Shaping a minibinder against a bacterial glyoxalase-family protein

A tyrosine in a loop was the only aromatic residue in the chosen site on this target, a bacterial glyoxalase/fosfomycin resistance/dioxygenase domain-containing protein. The rest of the site was largely a stretch of strands, where methionines and branched nonpolar side chains mingled with glutamates.

The target sequence: MKNYISIFEIPAADISRAIEFYQAILNISIEKINMPDMEMGLFPYEEQVVTGVIVKVESFQPSAEGVTIYLNGGDNLQVILDKVVKHGGKTIVSKTAHADESGYFAIFHDSEGNRIGLHSPN

The starting binder, a helical protein of 84 residues: SSEARREFNRLYAEFEDVMENDSSPEEVREVLEEVRASMRRIAEDHPKSGDPAEKRELHRMYTILHYIERMLQERLERLEAAAQ

Computed backbone of the complex, before any changes:
Amino acid sequence: MKNYISIFEIPAADISRAIEFYQAILNISIEKINMPDMEMGLFPYEEQVVTGVIVKVESFQPSAEGVTIYLNGGDNLQVILDKVVKHGGKTIVSKTAHADESGYFAIFHDSEGNRIGLHSPN
Amino acid sequence: SSEARREFNRLYAEFEDVMENDSSPEEVREVLEEVRASMRRIAEDHPKSGDPAEKRELHRMYTILHYIERMLQERLERLEAAAQ
């Protein structure tokens, strides 16, 4: 099986707010890194193939339009989705079963206004 | 390793200097070449490591160097375009 994503980047208007949001909803620690012209939040490494990064840079602004990534919703994405609302995000599509019952999806706006999906088996 | 981390710290400092000053294209290119060499060494070492903590540190350094490489490459292209 090929991996079609190497790195995903989530743009932020406020890097600390975005880091706090994703730490809370995913229950992870994100390292903040300040560089000239760019601020960064590095998702933890647990030997996964895909690297996740939150980026604050002039050339890459949050948007509710464009490409949507679907984050791993764990066993039941509702756990994450409930935290989205608590931490400054907004549910756009509530937890929905796929027609073939292969799993569930949802869509939210994160703290920055990005459109993000969730997918889970239950 | 401590050697890889010392090299990373040195390159990070060199990158900051390049970005915060009016560096020449040659100065930018020199740092970019060193960054790329370090990334190749990290890429060789990462799969050989059996220590999860070391693998995390190598991955972290590689990821940060990737963004440094991208910013230096973009800077170099702007400087070279302005000279033409």

All structures and outcomes here came from computer models, and none was tested in the lab. Each design was built on, and compared with, the best so far, called the incumbent. Changes were always to the binder, and residues in three-letter form are the target's unless marked otherwise.

The first design changed phenylalanine 15 to leucine and isoleucine 64 to leucine. The phenylalanine, on the first helix, had rested on the target's Met35 and Pro36, and the isoleucine, on the third, on Ile33. The pair came out behind in the prediction. Leucine 64 gained Met35, but leucine 15 lost it, and the binder's His46 lost its hydrogen bond to Tyr45, which may have outweighed the gain.

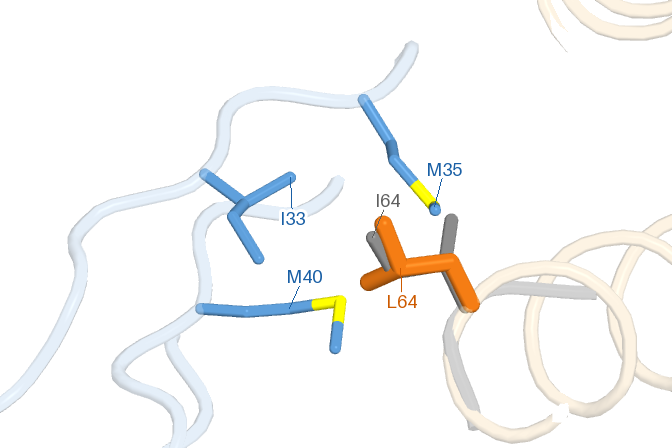
Isoleucine 64 to leucine near Ile33, Met35 and Met40, with the old side chain gray, the new one orange and the target's residues blue. In every panel, a dashed line is a polar contact in that particular model; only those that persist from model to model count as bonds in the text.

Next came glutamate 20 to aspartate, isoleucine 64 to alanine and tyrosine 67 to phenylalanine. The glutamate had grazed Pro36 and the isoleucine had touched Ile33, while the tyrosine hydrogen-bonded to Glu9 and lay against it, Met38, Met40 and Val53. Predicted affinity was far lower. No reliable pose emerged, though removing both a hydrogen-bonding hydroxyl and nonpolar bulk was a plausible cause.

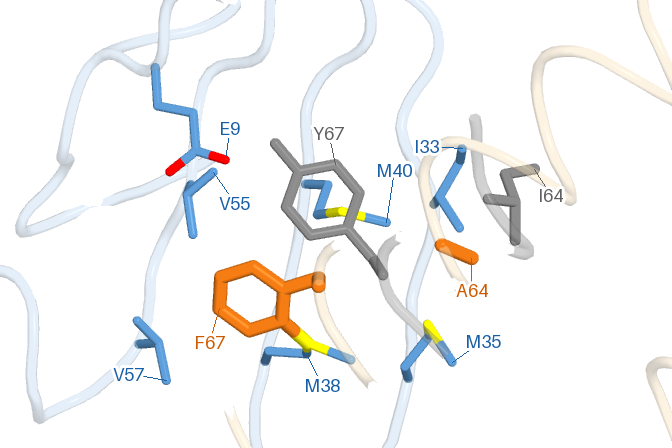
Tyrosine 67 to phenylalanine and isoleucine 64 to alanine, with Glu9, Ile33, Met38 and Met40.

Another design combined tyrosine 12 to histidine, glutamate 20 to phenylalanine and tyrosine 67 to isoleucine. Tyrosine 12 had touched Met35 and hydrogen-bonded to the Asn34 backbone; the others lay by Pro36 and Glu9, respectively. It scored far below the incumbent, and the model could not place it with confidence. Isoleucine probably lacked the reach and polar tip of tyrosine 67.

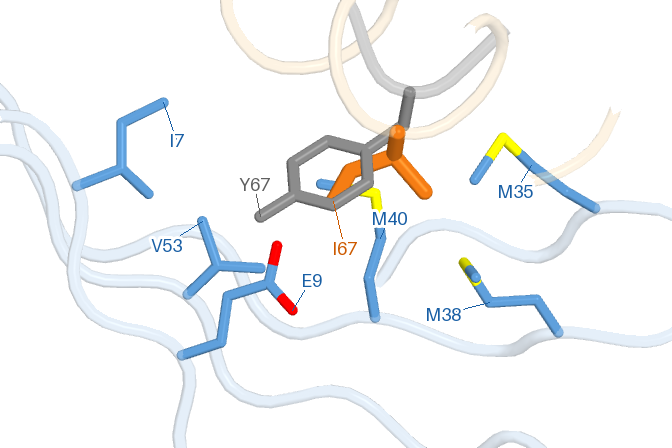
Tyrosine 67 to isoleucine, with Glu9, Met38, Met40 and Val53.

On the third helix, lysine 55 to arginine was paired with methionine 71 to leucine. The lysine had leaned on Glu47, and the methionine on Met35 and Met38. This design came out ahead in the prediction and became the incumbent, carrying both changes forward. Arginine formed a salt bridge with Glu47, while leucine kept only Met38. The broad, charged arginine tip seemed the likelier benefit, but neither change was tested alone.

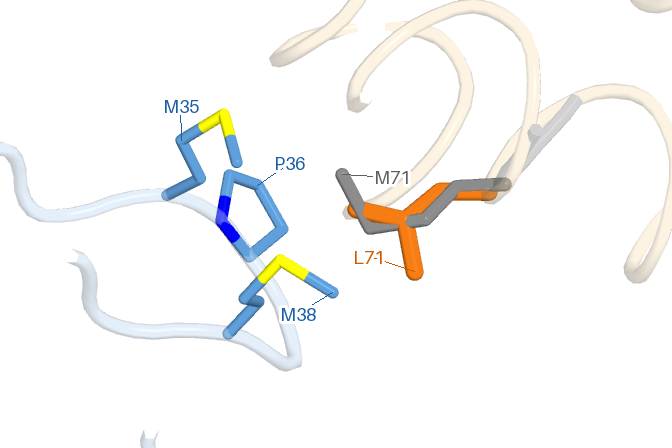
Methionine 71 to leucine, with Met35, Pro36 and Met38.

Arginine 55 to asparagine followed, with histidine 59 to tyrosine and arginine 60 to asparagine. The arginines had formed salt bridges with Glu47 and Glu31, and the histidine had touched Tyr45 and hydrogen-bonded to Thr51. Predicted affinity was much lower. Tyrosine preserved that hydrogen bond, but both salt bridges vanished, suggesting that short, neutral side chains served these glutamates poorly.

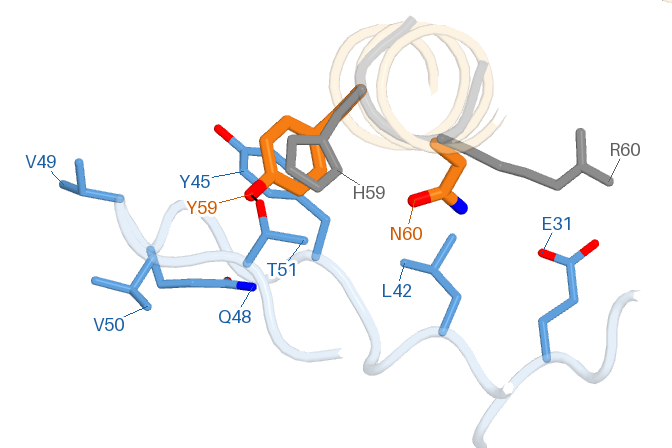
Histidine 59 to tyrosine and arginine 60 to asparagine, with Glu31, Leu42, Tyr45 and Thr51.

The next design took arginine 56 to leucine, arginine 60 to leucine and leucine 71 to valine. These had contacted, in order, Tyr45, Glu31 with Leu42, and Met38. It fell far behind in the prediction. Positions 56 and 71 kept their partners, but leucine 60 had none, and the bridge to Glu47 also opened. A new bridge from the binder's Arg78 to Asp37 apparently could not compensate.

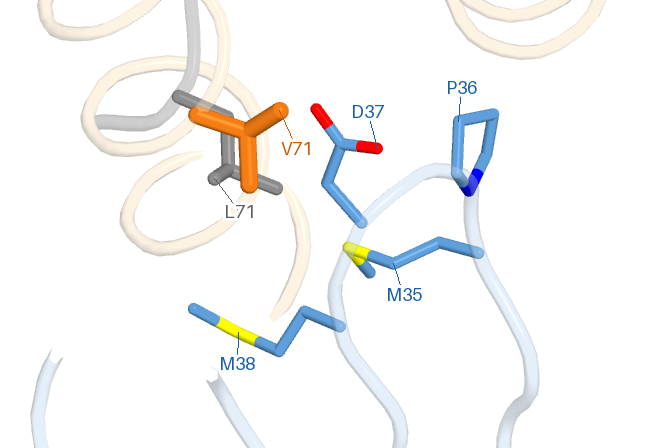
Leucine 71 to valine, with Met35, Pro36, Asp37 and Met38.

Glutamate 20 to leucine, arginine 56 to isoleucine and tyrosine 67 to lysine replaced residues that had sat by Pro36, on Tyr45 and between Glu9 and the methionines. The result scored well below the incumbent, by a large margin. The binder shifted, with isoleucine 56 now on Thr51 and Val53, and lysine 67 merely brushing Ser59. Although lysine could in principle pair with Glu9, it seemed a poor substitute for a ring on this nonpolar surface.

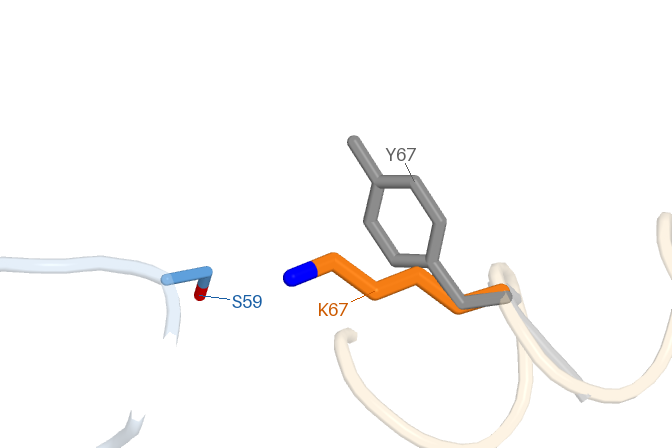
Tyrosine 67 to lysine near the target's Ser59, with the old binder laid onto the new pose.

Around the target's Ile33 to Pro36 stretch, one design changed tyrosine 12 to threonine, phenylalanine 15 to methionine and isoleucine 64 to tryptophan. The old residues had touched Asn34 and Met35, Met35 and Pro36, and Ile33. Predicted affinity dropped sharply. Methionine kept both partners and tryptophan spread over Ile33, Met35 and Met40, but threonine lost contact. The missing ring at 12 may have mattered more than the added packing.

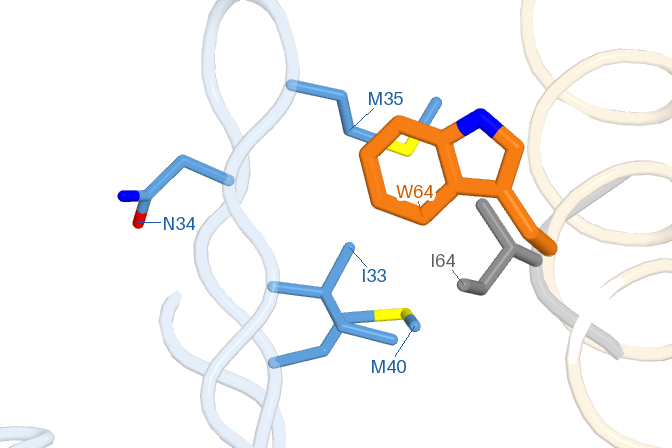
Isoleucine 64 to tryptophan, with Ile33, Asn34, Met35 and Met40.

Phenylalanine 15 to threonine and glutamate 16 to isoleucine altered neighbors that had both touched Pro36, the former also Met35. They came out behind in the prediction. Isoleucine stayed on Pro36, but threonine made no lasting contact, probably being too small to cover this patch.

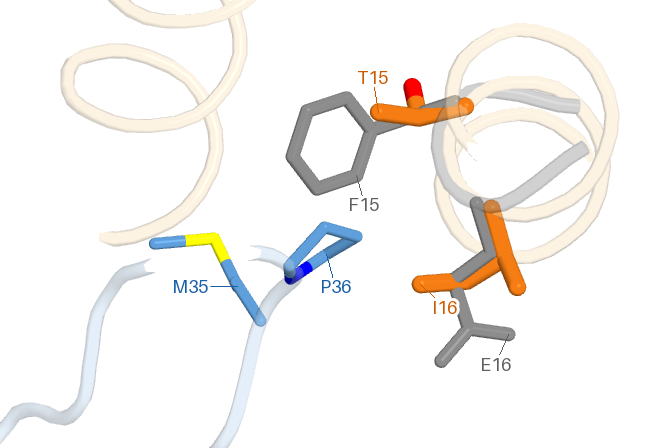
Phenylalanine 15 to threonine and glutamate 16 to isoleucine, with Met35 and Pro36.

Then came isoleucine 64 to valine, tyrosine 67 to valine and isoleucine 68 to leucine. Position 64 had met Ile33, position 67 the patch around Glu9, and position 68 had skimmed Met35. The design scored far below the incumbent. With no trustworthy pose, the cause was uncertain, but every design replacing tyrosine 67 had now fared badly.

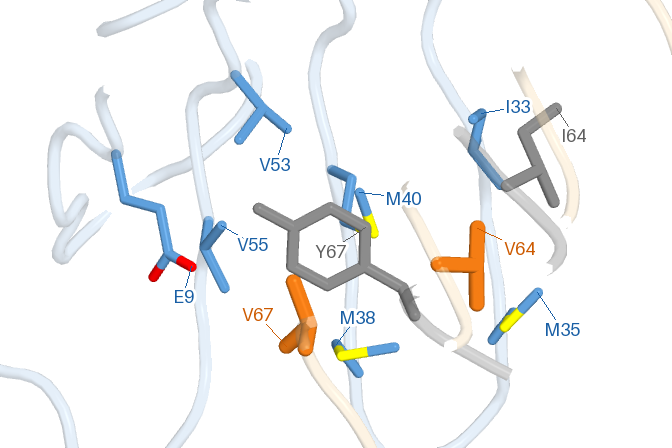
Tyrosine 67 to valine and isoleucine 64 to valine, with Glu9, Ile33, Met38 and Met40.

Threonine 63 to valine and leucine 71 to valine changed residues lying on Leu42 and Met38, respectively. Predicted affinity was about the same, so the incumbent stayed. Valine 63 added Thr51, while valine 71 only grazed Pro36 and Met38. This suggested that valine 71 had not been the main problem in its earlier appearance.

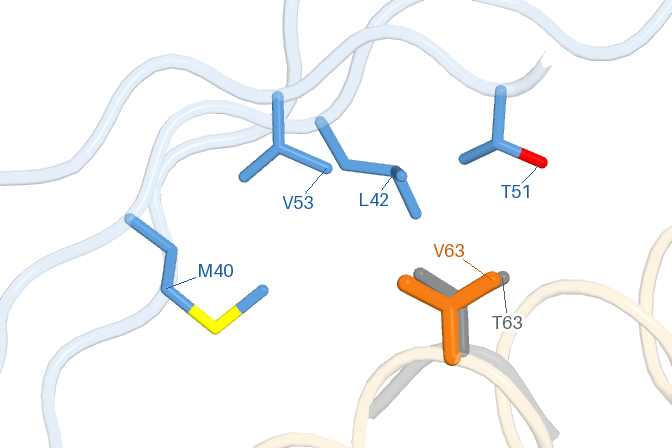
Threonine 63 to valine, with Met40, Leu42, Thr51 and Val53.

Phenylalanine 15 to leucine returned, alongside histidine 59 to threonine and arginine 70 to methionine. The old residues had covered Met35 and Pro36, touched Tyr45 and Thr51, and formed a salt bridge with Glu9. The prediction put this design far behind. Leucine kept both partners, but the Thr51 hydrogen bond and the bridges to Glu9 and Glu47 disappeared. Those polar losses probably dominated, despite a new bridge from the binder's Arg56 to Glu46.

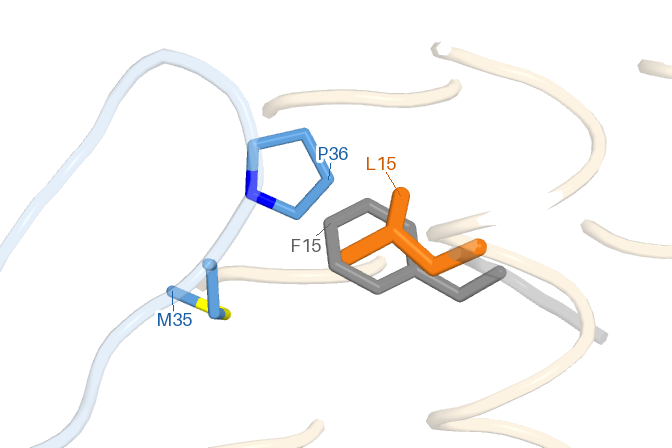
Phenylalanine 15 to leucine, with Met35 and Pro36.

Methionine 19 to glutamate, arginine 56 to leucine and isoleucine 68 to phenylalanine replaced side chains on Pro36, on Tyr45 and just within reach of Met35. Predicted affinity was far lower. All three touched those same partners, but glutamate 19 brought negative charge close to Asp37, a likely source of repulsion. The binder's His46 also lost its hydrogen bond to Tyr45, as it had whenever position 56 became nonpolar.

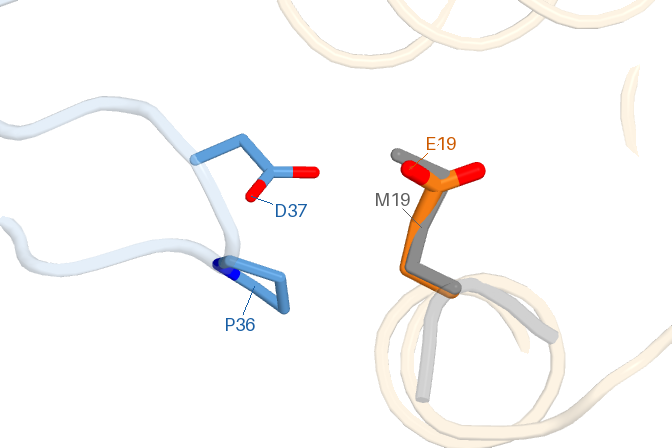
Methionine 19 to glutamate, with Pro36 and Asp37.

A further design changed methionine 19 to isoleucine, histidine 59 to valine and isoleucine 64 to phenylalanine. Their partners had been Pro36, Tyr45 with Thr51, and Ile33. It scored far below the incumbent and gave no dependable pose. Valine could not have supplied the side-chain hydrogen bond to Thr51, though the other changes may have shared the blame.

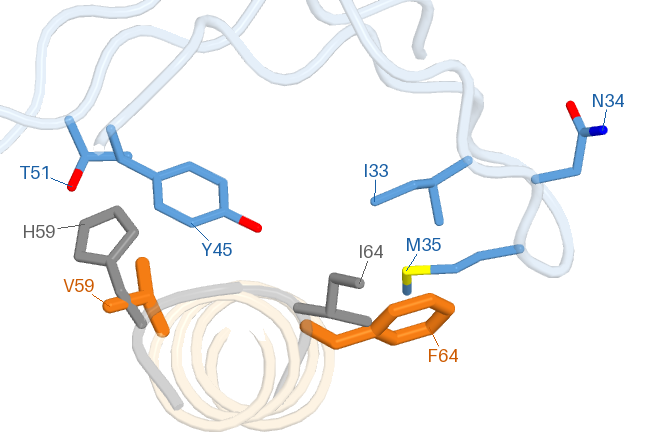
Isoleucine 64 to phenylalanine and histidine 59 to valine, with Ile33, Met35, Tyr45 and Thr51.

Leucine 32 to isoleucine and lysine 48 to arginine, at second-helix positions without steady target contact, accompanied threonine 63 to valine over Leu42. The design finished level with the incumbent in the prediction and was set aside. Positions 32 and 48 stayed out of the interface, and valine again picked up Thr51 without evident benefit.

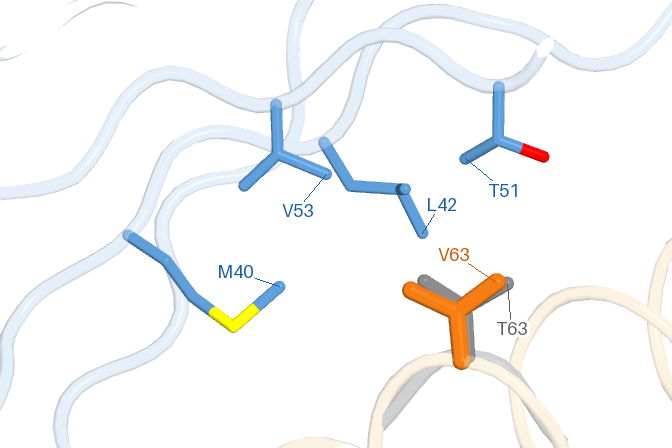
Threonine 63 to valine, with Met40, Leu42, Thr51 and Val53.

Next were histidine 59 to glutamine, leucine 71 to alanine and arginine 75 to aspartate. The histidine had engaged Tyr45 and Thr51, the leucine had touched Met38, and the arginine had brushed Asp37. Predicted affinity was lower. Glutamine kept only Tyr45 and the other two lost contact, so both weaker hydrogen bonding and thinner packing could have contributed.

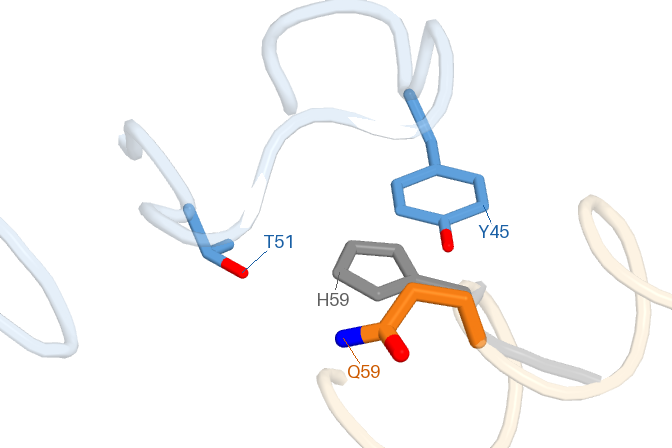
Histidine 59 to glutamine, with Tyr45 and Thr51.

Arginine 56 to lysine, threonine 63 to valine and isoleucine 68 to alanine changed residues on Tyr45, on Leu42 and at the fringe of Met35. The design scored on a par with the incumbent, which remained. Lysine held Tyr45, valine added Thr51, and alanine still grazed Met35. A long, positive side chain seemed sufficient at 56, and bulk seemed dispensable at 68.

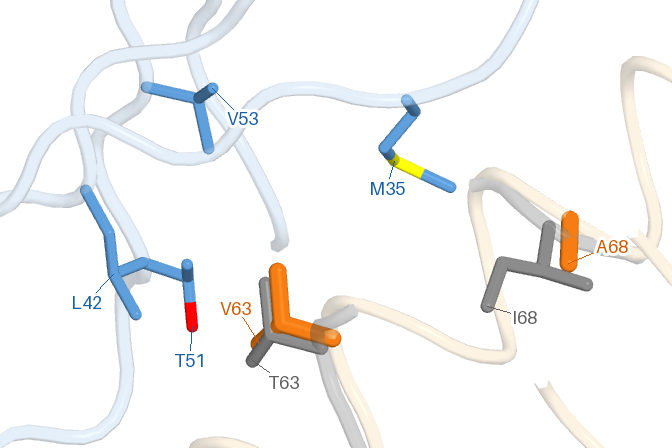
Threonine 63 to valine and isoleucine 68 to alanine, with Met35, Leu42, Thr51 and Val53.

Tyrosine 12 to phenylalanine was combined with glutamate 20 to leucine and histidine 66 to tyrosine. The tyrosine had touched Met35 and hydrogen-bonded to the Asn34 backbone, while the others had made only glancing contact with Pro36 and Ile7. Predicted affinity was higher, and all three changes passed into the new incumbent. Phenylalanine kept Met35 without the hydrogen bond, leucine settled on Pro36, and tyrosine 66 on Ile7. Fuller nonpolar coverage probably helped, though no change was isolated.

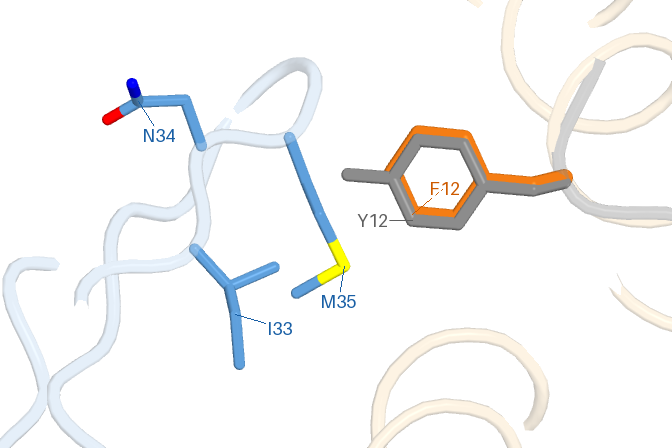
Tyrosine 12 to phenylalanine, with Ile33, Asn34 and Met35.

Proline 52 to arginine, at a position without steady contact, was tried with threonine 63 to valine over Leu42. The prediction showed essentially no difference, and neither was kept. Arginine only brushed Glu47, and valine's extra contact with Thr51 again appeared to add little.

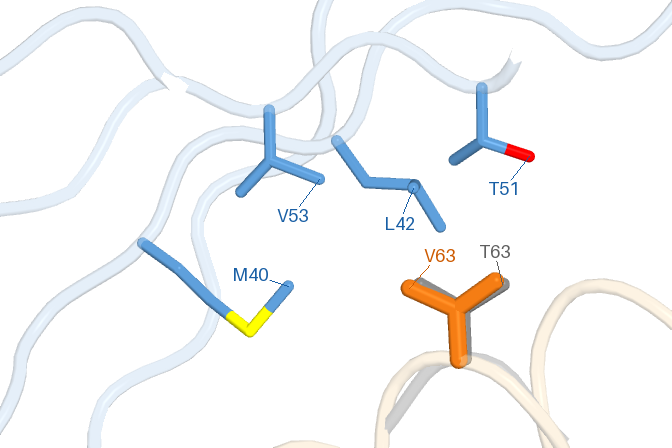
Threonine 63 to valine, with Met40, Leu42, Thr51 and Val53.

The best design overall thus had phenylalanine 12, leucine 20, arginine 55, tyrosine 66 and leucine 71. It came out ahead of the start in the prediction, with a confidently modelled interface.

Its sequence: SSEARREFNRLFAEFEDVMLNDSSPEEVREVLEEVRASMRRIAEDHPKSGDPAERRELHRMYTILYYIERLLQERLERLEAAAQ

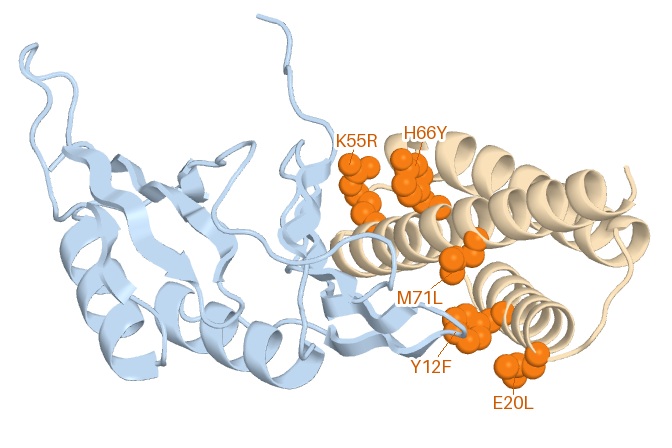
The whole final complex, with the target pale blue, the binder pale orange and side chains that differ from the start as orange spheres.

Against this target, the predictions favored a third helix with tyrosine at 67, covering Met38, Met40 and Val53 while hydrogen-bonding to Glu9. They favored arginines at 55, 60 and 70 facing Glu47, Glu31 and Glu9, and histidine at 59 for Thr51. Tyr45 was suited by the binder's His46 and a long, positive residue at 56. Nonpolar surfaces were best served by rings at 12 and 15 over Met35, methionine 19 and leucine 20 on Pro36, isoleucine 64 on Ile33, tyrosine 66 on Ile7 and leucine 71 on Met38. Position 63 accepted threonine or valine.

Because changes came in groups, these preferences remained inferences. The predictions argued against replacing tyrosine 67, neutralizing the arginines, shrinking the first helix's rings, placing an acid at 19 beside Asp37, or trading polar contacts for extra packing on the third helix.